Editing a nanobody against a Coregonus TLDc domain

The binder covers a patch of short strands and connecting loops on a TLDc domain-containing protein from Coregonus, a surface that mixes hydrophobic side chains with aspartates. The structures and binding effects described here may be plausible, but all are computed and none is measured.

Target sequence: MGGMDCSTSTLTVIRDNYGQVFGAFCPTTLRISLSYYGTGHTFLFSFSPQLQVYEWKFSNSFFVKGSPDYLAFGGGGGLFGLWLDDGLIHGRSQRCDTFDNDVLSSSDDFLINDLEVWAIS

Starting nanobody: QVQLVESGGGLVQPGGSLRLSCAASGFTIGDYGMYWVRQAPGKGPEWLSHMSARSGSTKYTDSVKGRFTISRDNAKNTLYLQMNSLKPDDTAVYYCVAGNWSEPGVLYWGQGTQVTVSS

Numbering runs sequentially along each chain, with no antibody scheme. Every edit is in the binder, and each mutant is compared with the parent sequence, meaning the best design so far.

The first mutant is Y to F at position 35, in CDR1. The tyrosine lies against target D85, G87, I89 and H90, and hydrogen bonds to D85 and the G87 backbone. Versus the parent sequence, this edit is predicted to bind worse. Phenylalanine keeps the packing but loses the hydrogen bonds, so the hydroxyl seems to matter.

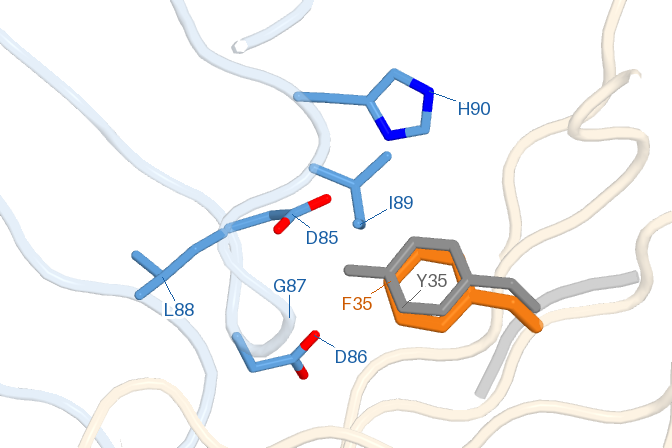
Y to F at position 35, with the old side chain gray, the new one orange, and target residues including D85, G87, I89 and H90 blue. These views use one predicted model apiece and draw its polar contacts as dashes; a bond that most other predictions lack is treated as absent in the text.

Next come G to S at position 33, S to R at 52 and G to N at 99. Both glycines graze target D86, binder G99 also brushes target G87, and the serine rests on target D69. Were the binder to take on these edits, the expected result would be a large loss of binding. No reliable pose emerges. Crowding is possible, since all three side chains grow.

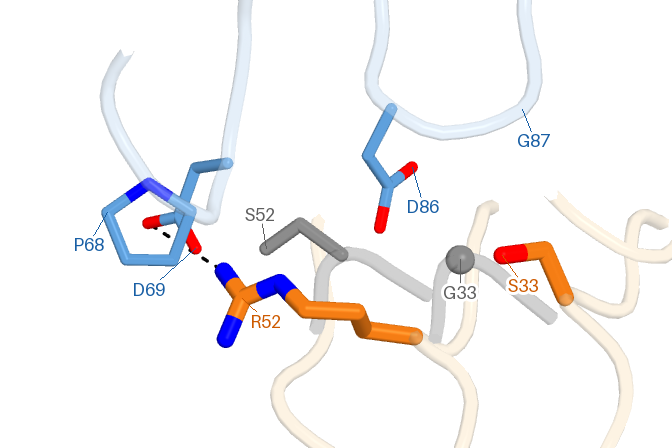
S to R at position 52 and G to S at 33, near target D69 and D86.

Another mutant combines G to S at position 30, S to M at 52 and R to K at 54. The glycine has no lasting contact, the serine touches target D69, and the arginine packs against target P68 while its backbone bonds to D69. Per the model, this set probably enhances recognition of the target. Binder M52 reaches target W83 as well as D69, K54 keeps the arginine's contacts, and S30 stays uninvolved. Binder Y35 also gains a hydrogen bond to target D86. Methionine against an aromatic ring is a plausible benefit, though it is not tested alone. This becomes the parent sequence.

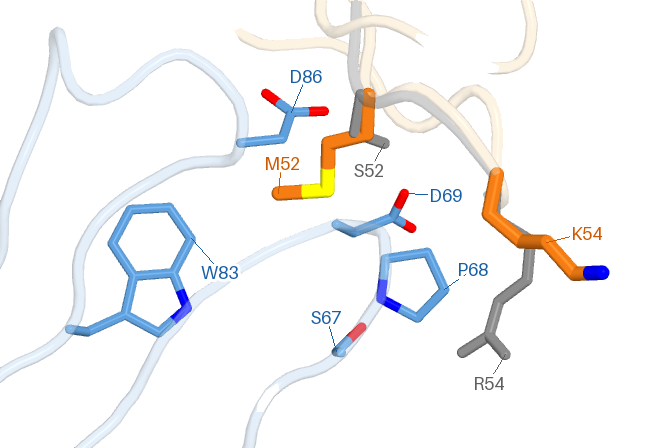
R to K at position 54 and S to M at 52, with target P68, D69 and W83.

Now take Y to H at position 35 with L to R at 107. The tyrosine sits on the target's D85 to H90 loop region, and the leucine on target I89. With these edits, the binder is predicted to bind much less strongly. The pose shifts: binder H35 still bonds to target D85 but packs only on I89 and H90, while R107 bonds to the backbone of target L88, I112 and N113. New framework contacts form, but binder W47 leaves target I89 and CDR2 loses contacts with target P68 and D69, apparently a poor trade.

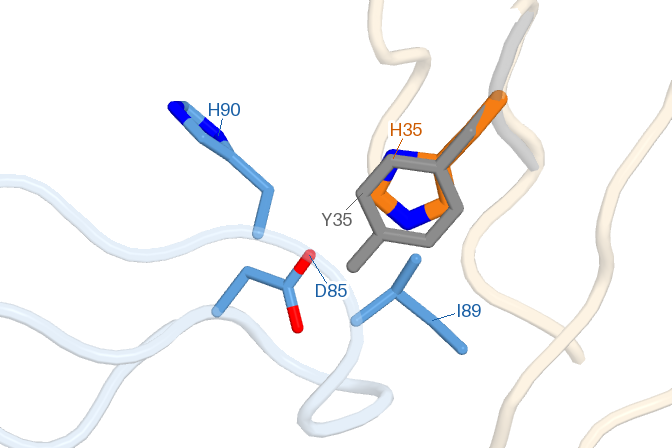
Y to H at position 35, with the old binder laid onto the new pose beside target D85, I89 and H90.

The next edit is W to N at position 101, in CDR3. The tryptophan nestles among target L30, R31, I32, G66, Y70, L71, D86 and L88, and hydrogen bonds to the backbone of S67, Y70 and D86. In this mutant, the modelled hold on the target is far weaker, with no dependable pose. A small polar amide presumably cannot fill the largely hydrophobic pocket that the indole occupies.

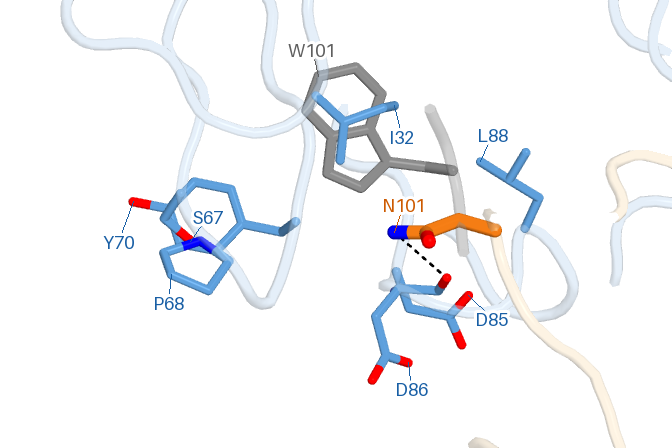
W to N at position 101, among target I32, S67, Y70, D86 and L88.

Then there is G to Y at position 33, where the glycine only skims target D86. Its predicted standing is far below the parent sequence, and the complex cannot be placed with confidence. The likely reason is that glycine lets CDR1 approach the target loop with no room for a ring.

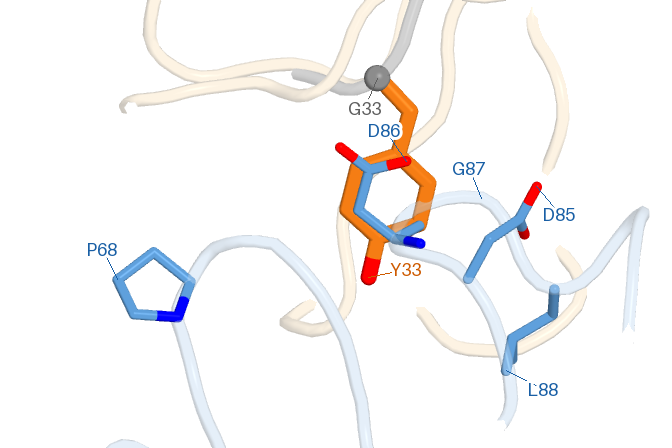
G to Y at position 33, laid onto the parent's pose near target D85, D86 and G87.

Another set is Y to T at position 32, S to N at 55 and W to Q at 101. The tyrosine brushes target D86, the serine bonds to target D69 through both backbone and side chain, and the tryptophan fills its pocket. Versus the parent sequence, this mutant is predicted to bind far worse. It has no convincing pose. Losing the indole could be enough, which leaves the other edits unjudged.

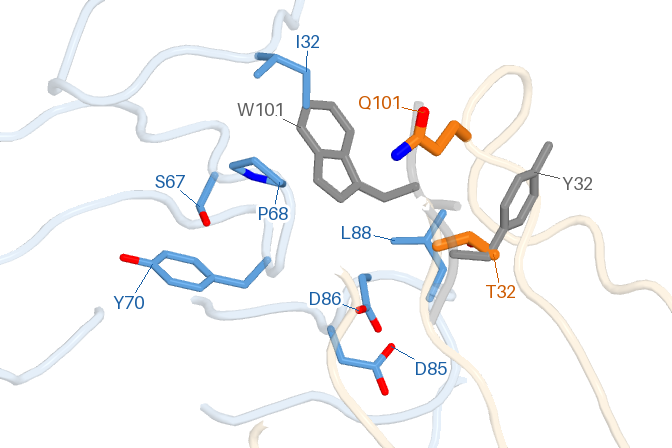
W to Q at position 101 and Y to T at 32, laid onto the parent's pose near target I32, Y70 and D86.

G to R at position 33 is paired with P to I at 104. The glycine is just within reach of target D86, and the proline packs on target V117. Taking these on would be expected to cost a great deal of binding, and no trustworthy pose results. Arginine might seem a good partner for the aspartate, but it probably lacks room, and removing proline may also loosen CDR3.

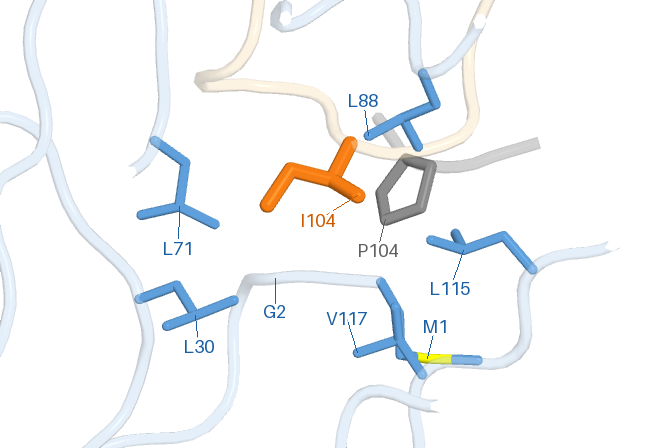
P to I at position 104, with target L30, L115 and V117.

Next are H to N at position 50, A to Y at 53 and W to F at 101. The histidine packs on target D85 and bonds to D86, the alanine's backbone bonds to target D69 and D86, and the tryptophan sits in its pocket. Per the model, these edits probably impair recognition severely, leaving the pose uncertain. Phenylalanine is smaller than tryptophan and lacks its ring NH, but either CDR2 edit could also be responsible.

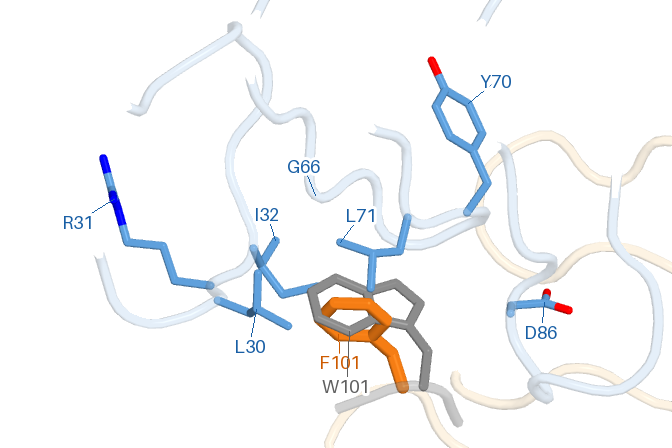
W to F at position 101, laid onto the parent's pose among target L30, I32, Y70 and L71.

Consider G to E at position 33, N to K at 100 and W to V at 101. All three original residues meet target D86, the glycine lightly and the others through backbone hydrogen bonds. Edited this way, the binder is expected to bind much less strongly, and it finds no reliable pose. Valine likely underfills the tryptophan's pocket, while glutamate would bring negative charge close to an aspartate.

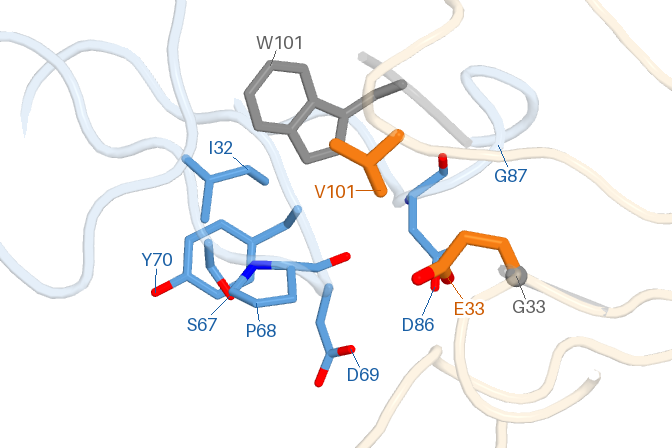
W to V at position 101 and G to E at 33, laid onto the parent's pose near target I32, Y70 and D86.

Y to L at position 35 comes with K to F at 54. The tyrosine bonds to target D85, D86 and G87, and the lysine lies along target P68. In this mutant, the computed hold is far weaker and the pose is unresolved. Leucine offers neither ring nor hydroxyl, and phenylalanine removes a positive charge near target D69, so both may contribute.

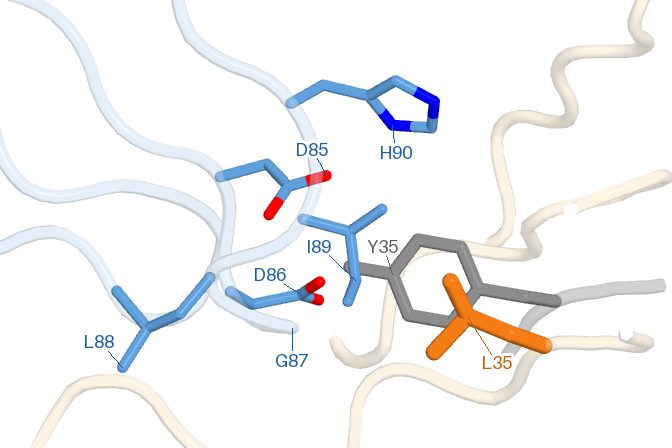
Y to L at position 35, beside target D85, G87, I89 and H90.

Now come A to T at position 53 and N to P at 100. Both original residues bond to target D86 through their backbones, and the alanine also bonds to target D69. This pair is predicted to fall well short of the parent sequence, without a credible pose. Proline constrains the backbone and has no NH, while branched threonine may crowd CDR2.

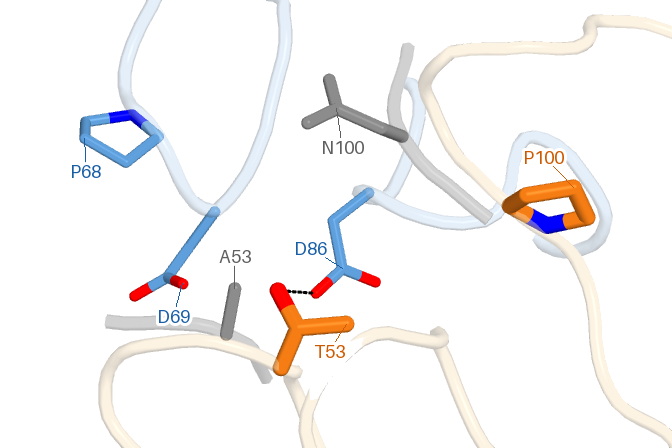
A to T at position 53 and N to P at 100, near target D69 and D86.

The same sites, with those same backbone bonds, also get A to G at position 53 and N to T at 100. Versus the parent sequence, this mutant is predicted to bind better. Both residues keep their bonds to target D86, though binder G53 loses the one to D69. Binder G33 gains a backbone bond to target D86 as binder Y35 loses its bond there, and binder K59 forms a salt bridge with target D109. The loops may be settling more comfortably, but neither edit can be credited alone. Both are carried forward.

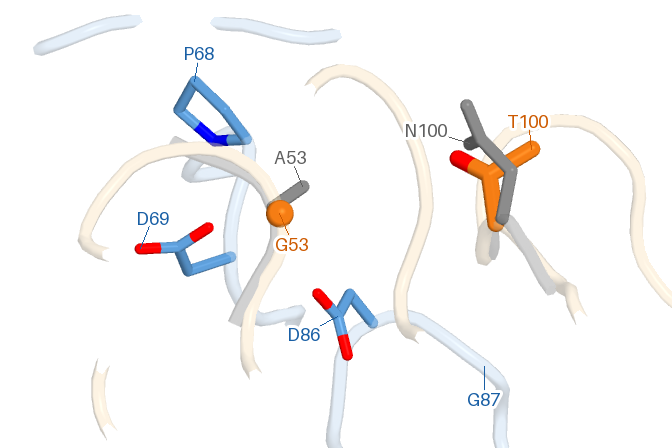
A to G at position 53 and N to T at 100, with target D69, D86 and G87.

Another mutant has H to W at position 50, T to N at 100 and S to Y at 102. The histidine engages target D85 and D86, the threonine's backbone bonds to D86, and the serine makes no consistent contact. The expected result is a large loss of binding. Binder N100 keeps the backbone bond and Y102 reaches target I32, but W50 touches only target H90. Giving up histidine's contacts with the aspartates looks the likeliest cause.

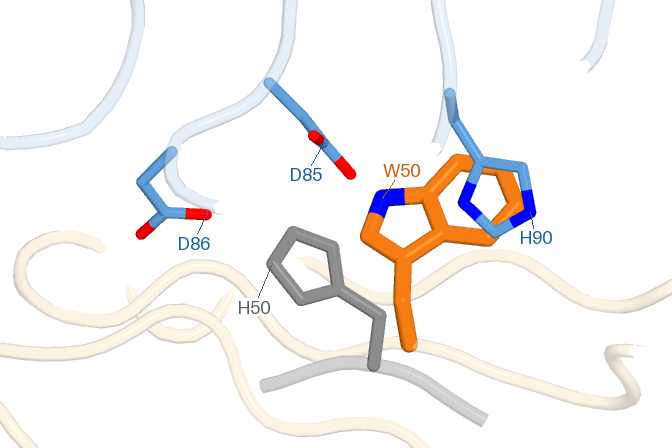
H to W at position 50, beside target D85, D86 and H90.

Then come Y to T at position 35, M to F at 52 and W to R at 101. These residues rest, respectively, on the target's D85 to H90 stretch, on D69 and W83, and in the pocket by I32. Per the model, recognition probably suffers badly, and no pose is well supported. Threonine likely lacks tyrosine's reach, and charged arginine is a poor match for a hydrophobic pocket.

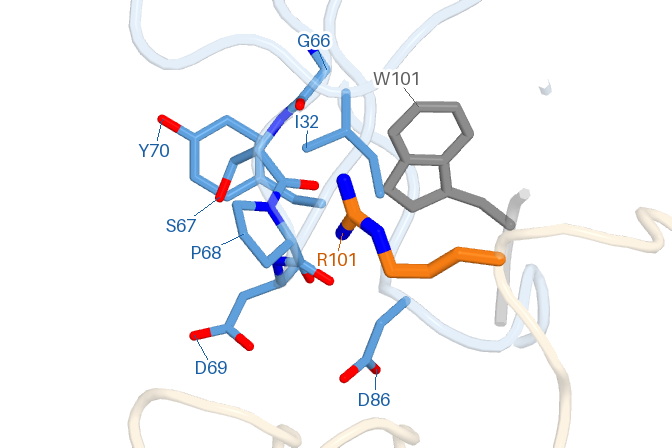
W to R at position 101, laid onto the parent's pose near target I32, Y70 and D86.

S to L at position 102 replaces a serine with no regular target contact. With this edit, the binder is predicted to bind more strongly. Leucine packs on target I32, probably extending the hydrophobic contact beside binder W101. The gain comes even though binder K59 loses its salt bridge and binder T100 its backbone bond. Tyrosine here also reaches target I32, so its mutant's poor showing may stem from the accompanying edits. The leucine is kept.

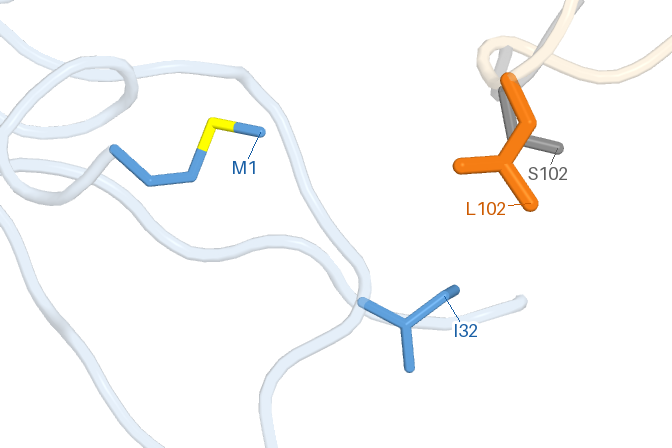
S to L at position 102, with target M1 and I32.

The best design overall carries S30, M52, G53, K54, T100 and L102. It is predicted to bind far better than the start, with a confidently modelled interface in which binder G53 again bonds to target D69.

Final sequence: QVQLVESGGGLVQPGGSLRLSCAASGFTISDYGMYWVRQAPGKGPEWLSHMMGKSGSTKYTDSVKGRFTISRDNAKNTLYLQMNSLKPDDTAVYYCVAGTWLEPGVLYWGQGTQVTVSS

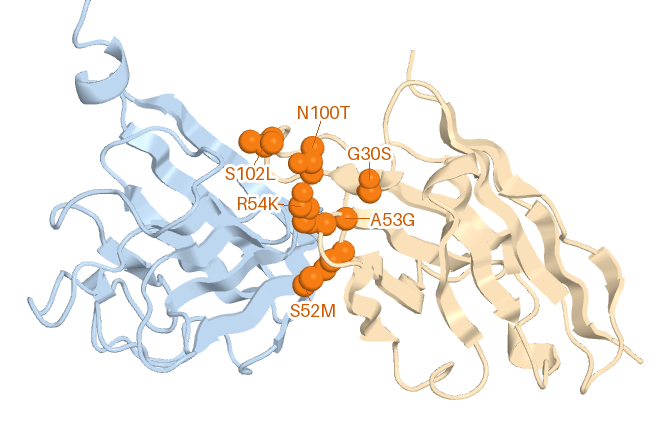
The whole final complex, with the target pale blue, the binder pale orange and side chains that differ from the start as orange spheres.

For this target, the predictions favor tryptophan at binder position 101 to fill the pocket, with leucine at 102 covering target I32. Around target D85 and D86, they favor tyrosine at 35 with its hydroxyl, glycine at 33 and, less certainly, histidine at 50. The preferred CDR2 has methionine at 52 against target W83, a small residue at 53, and backbone hydrogen bonds to target D69, although that evidence comes from combined edits. Binder W47, P104 and L107 supply hydrophobic packing on target I89 and V117. The predictions argue against replacing the tryptophan at 101, putting bulk at 33, or giving up hydrogen bonds to the aspartates for packing alone.